# Designing a nanobody against an archaeal thioredoxin-like protein

Our target was a thioredoxin-like fold domain-containing protein from Archaea.

Target sequence: MKIEVFHSDPPCKKCQKSSEIAKKVAEEFEDITVEDFGPNDGRFDELGIMMTPTTVIEEQILKQGGVPREEEVRKAIQKFKGD

Starting nanobody, numbered sequentially along its chain: EVQLQASGGGLVQPGGSLRLSCAASGIPVSTADMSWYRQAPGKQREVVATIFVFGSAFYQDSVEGRFTISRDMAKNTVYLQMNSLKPEDTAVYFCNAVLRRGGIRSYWGQGTQVTVSS

Predicted complex (target, then binder):
């Protein structure tokens, strides 16, 4: 399972917090990868990301333009692992 | 084929309300990020509201607190409830669907006119 955090260059405070939350929650589960992307990585265009921070799980937007809550990240992971 | 049919526009006085509907076929609305855009004469098309696959919503600052995006999975339809309408909300409103998994794909419906005038 892949979680992707899209950040500004340099990463803003909210961007750093989003990445920290994703990594923290991912540790509760097995086989979760968390990656960070800046605007020059091309991944923005592939997924149509228009704002930062944006948190993505399995190519679906979880939160755009803000920091997700830990419970939101956890529920999204559980949805993909349980379903 | 994916089709999006927008409806519910009309003429309304300032302070009034309208509800726009976007009936989708060819995709479940639960599988796409669904958006309303608007375009006023002489202006660029702008996003008004989005409901994401996970159920979170995004609103443009100028409409937050007045507009509500929602979806009905049984009817495969997305709504935009527009309250406290202002003349500056006058525009053609468009429904949009974006699927991101396996490569981004975007679909547009025809517009519906909203006119807010005395």

Every structure and outcome here was predicted by computation, and none was measured in an assay.

## 1. F58N and R100K

We began with the starting nanobody as our baseline, the design to beat. So, the F58N and R100K variant versus the baseline: it was predicted to bind far more weakly. Binder F58, in CDR2, had rested against target M51. Binder R100, in CDR3, had hydrogen-bonded to the backbone of target L47 and G48 while lying against I61. The variant could not be placed reliably, so we can only infer that these interactions suffered.

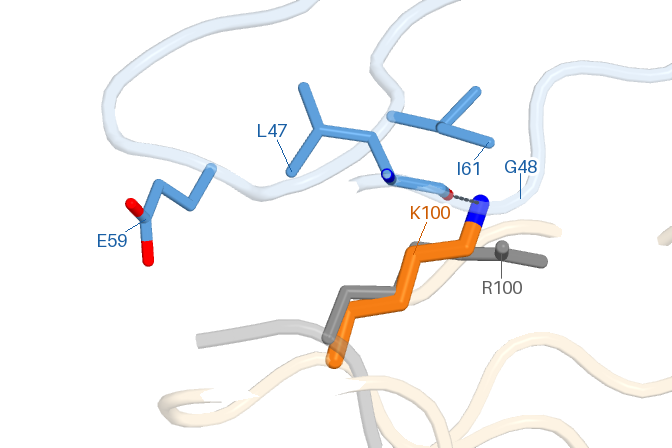
R100K beside target L47, G48, E59 and I61, with the old side chain gray, the new one orange and target residues blue. Here and below, any dashes link polar atoms that lie close in one sampled model; some don't hold up in repeat predictions, and the text doesn't count them.

## 2. D33M and R100T

In silico, D33M with R100T lowered affinity sharply. Binder D33, in CDR1, had only grazed target I61, so it had little direct contact to lose. No dependable complex emerged, but threonine was probably too short to reach the target backbone as arginine had.

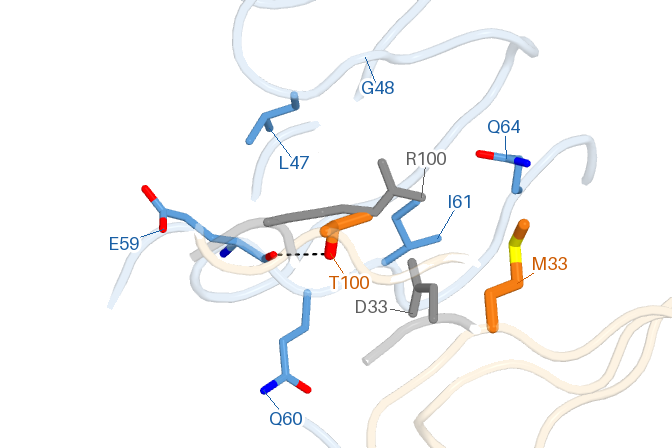
R100T and D33M near target L47, G48, I61 and Q64.

## 3. F54W and R100I

With F54W and R100I applied, predicted binding was greatly reduced. Binder F54 had nestled among target Q60, I61, L62, A76 and F80, a mostly hydrophobic patch. Tryptophan may have crowded it, and isoleucine's side chain offered none of arginine's hydrogen bonds. The variant's position was uncertain, and either mutation could have been responsible.

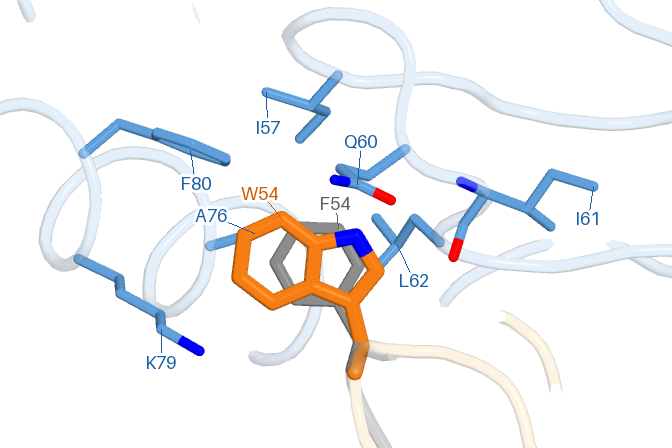
F54W overlaid on the earlier design's pose, among target Q60, I61, L62, A76 and F80.

## 4. F58L and R101W

Following F58L and R101W, computed affinity decreased relative to the baseline. Consider what binder R101 had been doing: it made a salt bridge with target E58, hydrogen-bonded to that residue's backbone, and lay along E59 and Q60. Tryptophan removed a positive charge beside acidic residues, and leucine removed the ring against target M51. Both were plausible costs, though the new contacts remained unresolved.

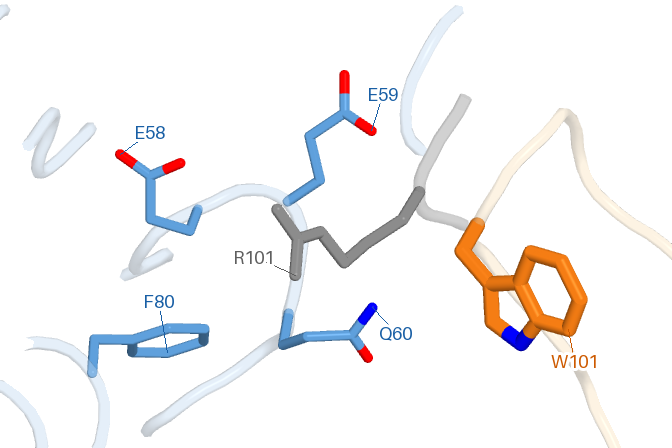
R101W beside target E58, E59, Q60 and F80.

## 5. R100K and G102S

The prediction for R100K with G102S placed the pair far below the baseline, with no trustworthy binding geometry. Binder G102 had hydrogen-bonded to target E59 through its backbone. Glycine allows turns that other residues find awkward, so serine may have strained the loop. But the lysine, already part of one large loss, could have been enough.

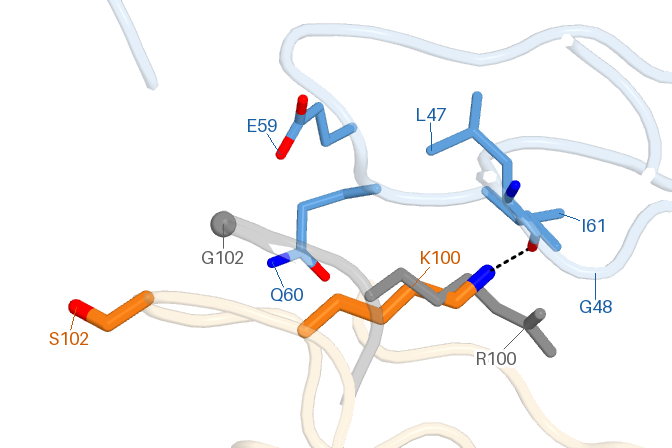
R100K and G102S near target L47, G48, E59, Q60 and I61.

## 6. V53N and F58R

So, V53N plus F58R versus the baseline: the modelled binding was much weaker. Binder V53 had leaned on target Q60, and binder F58 on target M51. Both nonpolar side chains became polar ones, which are costlier to take out of water. That was only a possible explanation, since the variant found no convincing place on the target.

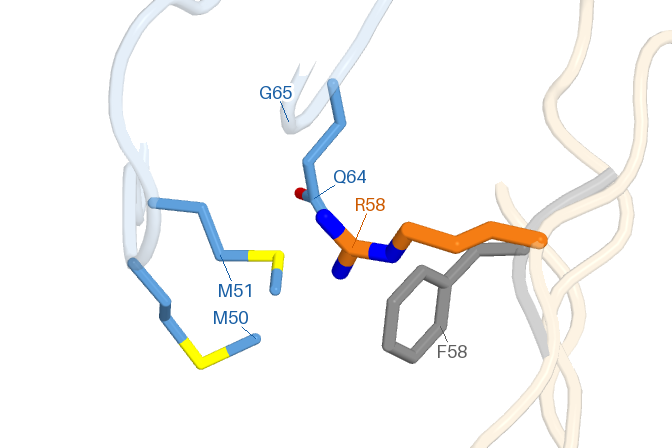
F58R superimposed on the earlier design's pose, near target M50, M51, Q64 and G65.

## 7. F54I and R100V

In silico, F54I and R100V together cut affinity heavily. We had no reliable arrangement to inspect, but isoleucine, branched close to the backbone, may have fitted poorly where the ring had met target L62 and F80. Valine, for its part, could not replace the arginine's hydrogen bonds to target L47 and G48.

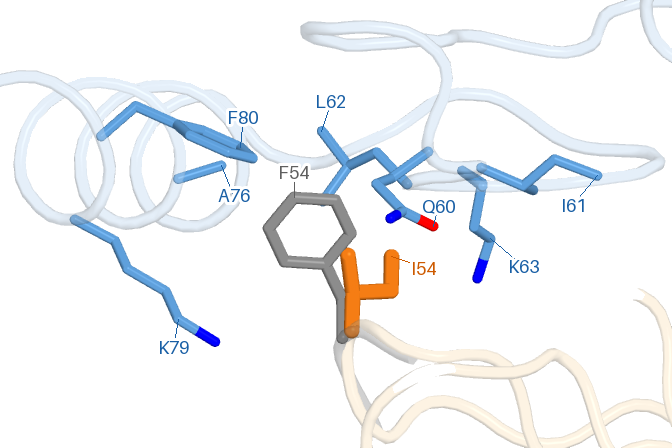
F54I laid onto the earlier design's pose, among target Q60, I61, L62, A76 and F80.

## 8. F58W and I104L

With F58W and I104L applied, predicted binding was enhanced, and this design became the baseline. Binder W58 kept the contact with target M51, offering a broader ring to methionine, a good partner for aromatics. Binder I104 had merely brushed target D45 through G48, whereas L104 settled against E46, L47 and G48. Better packing at either site could have explained the gain.

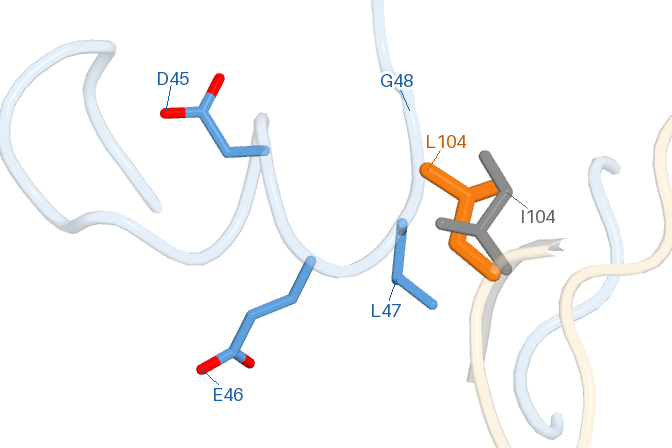
I104L alongside target D45, E46, L47 and G48.

## 9. V53E and L104Q

Following V53E and L104Q, computed affinity dropped far below that of the new baseline, and the complex was poorly defined. Binder V53 had touched target Q60, so glutamate may have brought negative charge too near target E58 and E59. Glutamine, meanwhile, put a polar amide where leucine had lain against target E46, L47 and G48.

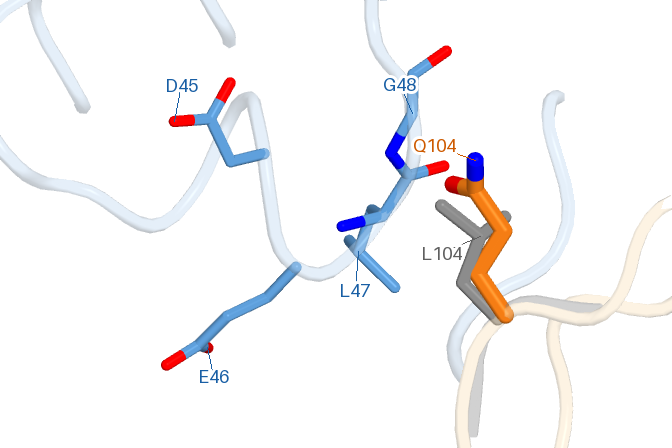
L104Q overlaid on the earlier design's pose, beside target D45 through G48.

## 10. F52W and F54E

With F52W and F54E in place, predicted binding fell steeply. Binder F52 had sat against target I61 and Q64, where tryptophan may have been too bulky. Glutamate at binder position 54 would have carried a charge into the greasy patch around target L62 and F80. No credible structure emerged to help separate those ideas.

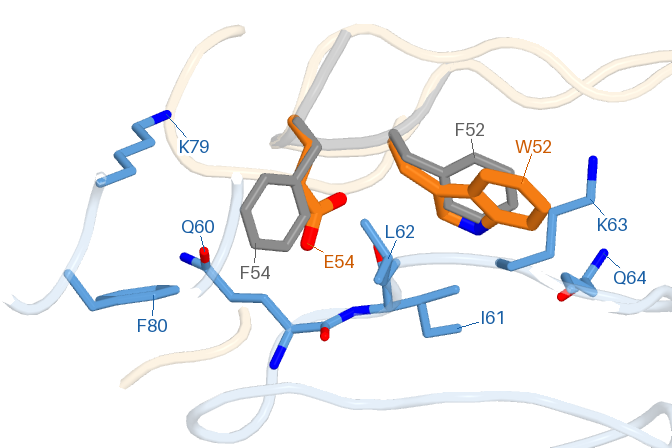
F54E and F52W superimposed on the earlier design's pose, near target I61, L62, Q64 and F80.

## 11. R100K and R101K

Modelling of R100K with R101K put the design far below the baseline. Notice that both positive charges survived, so charge alone apparently was not enough. The arginines had hydrogen-bonded to the backbone of target L47 and E58, and lysine lacks their reach and their flat array of donors. The lysines' own contacts could not be established.

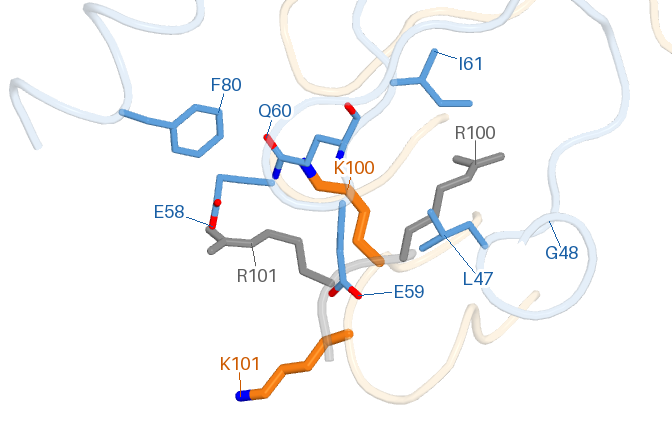
R100K and R101K laid onto the earlier design's pose, near target L47, G48 and E58 through I61.

## 12. A57L and L99R

With A57L and L99R in place, predicted binding rose, and both mutations joined the baseline. Neither binder position held a lasting contact with the target, before or after, and binder V53 actually lost its packing against target Q60. The contacts did not explain this gain.

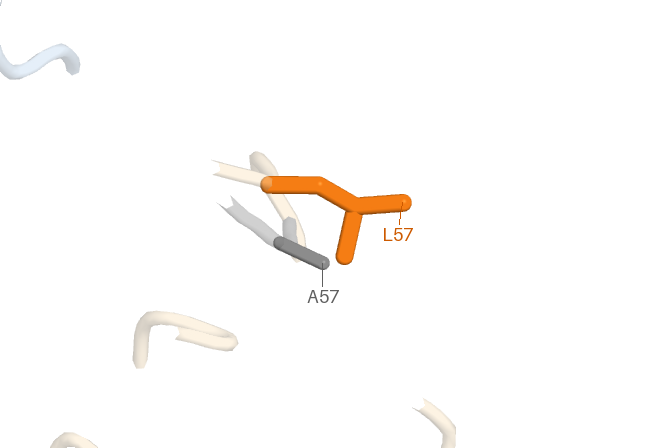
A57L, with no target residue close enough to be drawn.

## 13. S56N and R100K

So, S56N and R100K versus the baseline: the variant was predicted to bind far more weakly. This time we could see the contacts. Binder S56 had hydrogen-bonded to the backbone of target L62, and N56 reached that of I61 as well. Binder K100 still held target L47 and I61 but lost the bond to G48.

Next door, binder R101 and G102 both let go of target E59, while binder V53 and F54 gained packing on target Q60 and K79, respectively. A loosened CDR3 seemed to outweigh those additions, which would fit the large loss in every earlier design that replaced R100.

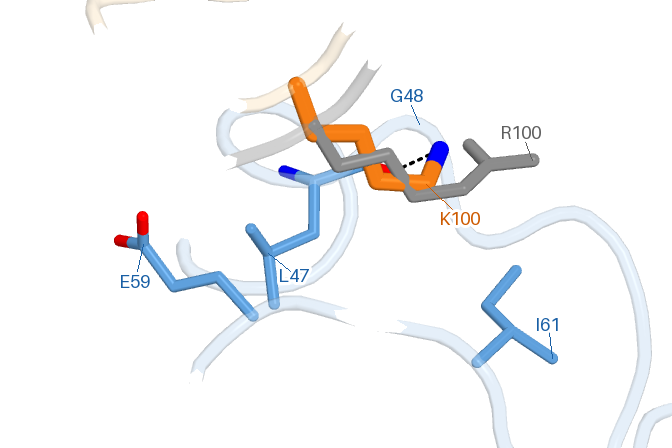
R100K beside target L47, G48, E59 and I61.

## 14. V53I and S56E

In silico, V53I with S56E left affinity about the same, so the baseline stayed. Binder I53 packed against target Q60, which valine now scarcely reached. Binder E56 gave up serine's bond to the target L62 backbone for packing and a salt bridge with target K63, but it also approached the like charge of target E72. The gains and losses may have cancelled.

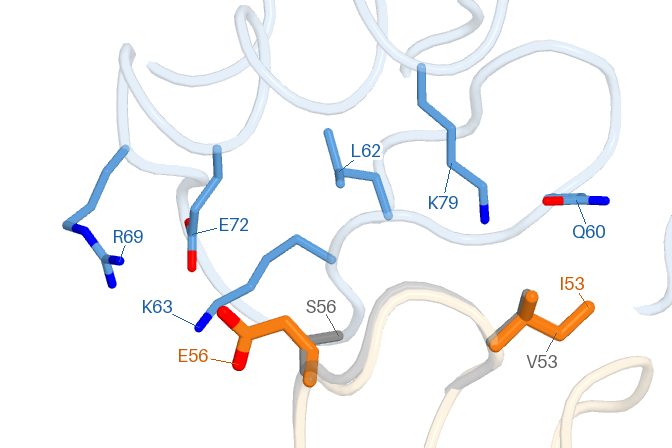
S56E and V53I near target Q60, L62, K63 and E72.

## 15. F54L and L104I

With F54L and L104I applied, predicted binding was greatly enhanced, giving us a new baseline. Binder L54 kept the ring's contacts with target Q60, L62 and F80, gave up I57, I61 and A76, and picked up K79. Elsewhere, binder V53 regained target Q60, and binder W58 reached target Q64.

L104I restored the original isoleucine, trading packing on target L47 and G48 for a glancing touch. Perhaps the smaller side chain at 54 let CDR2 seat itself better, but the mutations came together, so neither could claim the credit.

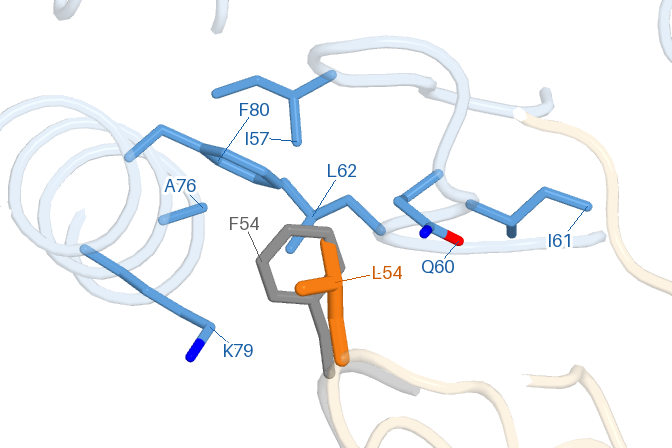
F54L among target I57, Q60, I61, L62, A76, K79 and F80.

## 16. R101Y and I104D

Following R101Y and I104D, computed affinity decreased sharply against this baseline. Binder R101 had bonded to the backbone of target E58 and lain along E59 and Q60, while tyrosine only skimmed Q60. Binder D104 made faint contact with target E46, itself an acid. The hydrogen bonds from binder R100 to target G48 and from binder G102 to target E59 also disappeared, suggesting that the disturbance spread along CDR3.

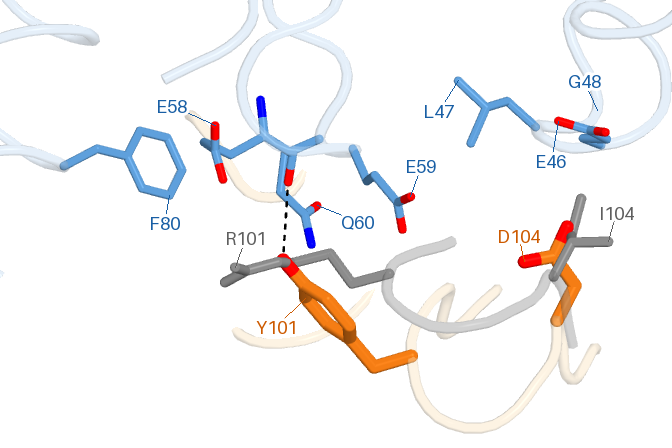
R101Y and I104D near target E46 through G48 and E58 through Q60.

## 17. V53N and R101I

The prediction for V53N with R101I placed it below the baseline. Binder N53 exchanged valine's packing on target Q60 for a hydrogen bond. Binder I101 still touched target Q60 but lost arginine's hold on E58 and E59, and the new bond apparently did not make up for that.

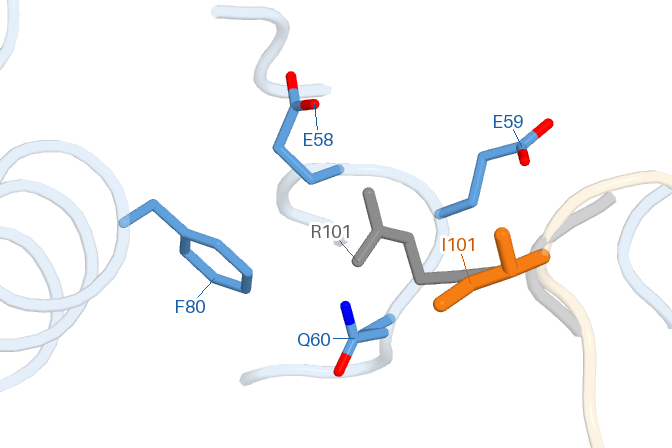
R101I beside target E58, E59, Q60 and F80.

## 18. S56R and R101T

With S56R and R101T in place, predicted binding fell a long way. Binder R56 kept the bond to the target L62 backbone and formed a salt bridge with target E72, but pressed against the positively charged target K63. Binder T101 hydrogen-bonded to target Q60 while abandoning E58 and E59, and binder W58 lost target Q64. Both repulsion and the missing arginine contacts may have contributed.

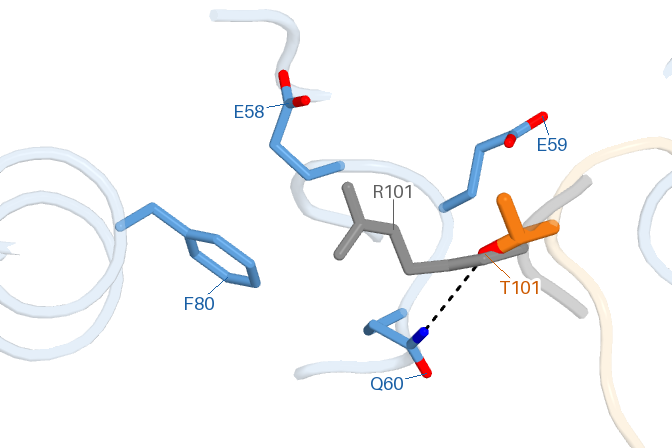
R101T near target E58, E59, Q60 and F80.

## What this target wanted

The best overall was design 15, predicted to bind far better than the start. It carried F54L, A57L, F58W and L99R.

Final sequence: EVQLQASGGGLVQPGGSLRLSCAASGIPVSTADMSWYRQAPGKQREVVATIFVLGSLWYQDSVEGRFTISRDMAKNTVYLQMNSLKPEDTAVYFCNAVRRRGGIRSYWGQGTQVTVSS

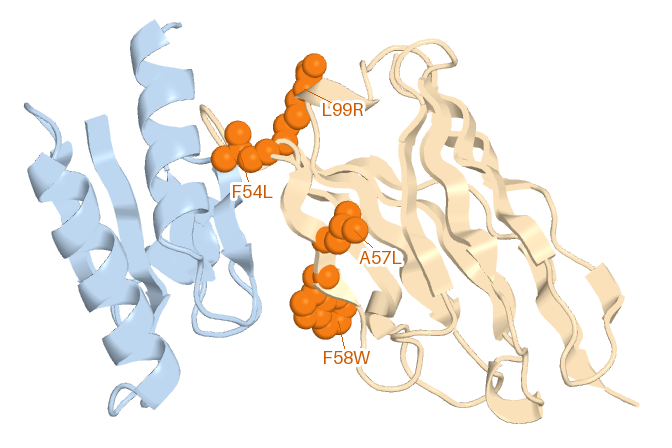
The whole final complex, with the target pale blue, the binder pale orange and side chains that differ from the start as orange spheres.

So what should we take away? In the binder's CDR3, the predictions favored arginine at 100 and 101, bonding to the backbone of target L47, G48 and E58, and glycine at 102, bonding to target E59. Every design that replaced one of these fared worse, although each carried a second mutation.

In CDR2, they favored nonpolar side chains: phenylalanine at 52 against target I61 and Q64, a small aliphatic residue at 53 against Q60, leucine at 54 against L62 and F80, and tryptophan at 58 against M51. Serine at 56 sufficed to bond to the target L62 backbone. Binder L57 and R99 were favored as a pair, for reasons the contacts did not reveal.

The predictions argued against replacing either interface arginine, even with lysine, and against polar or charged residues at binder positions 53, 54, 58 and 104. A charge at binder 56 showed no advantage either, since with target K63 and E72 both nearby, either sign met a like charge.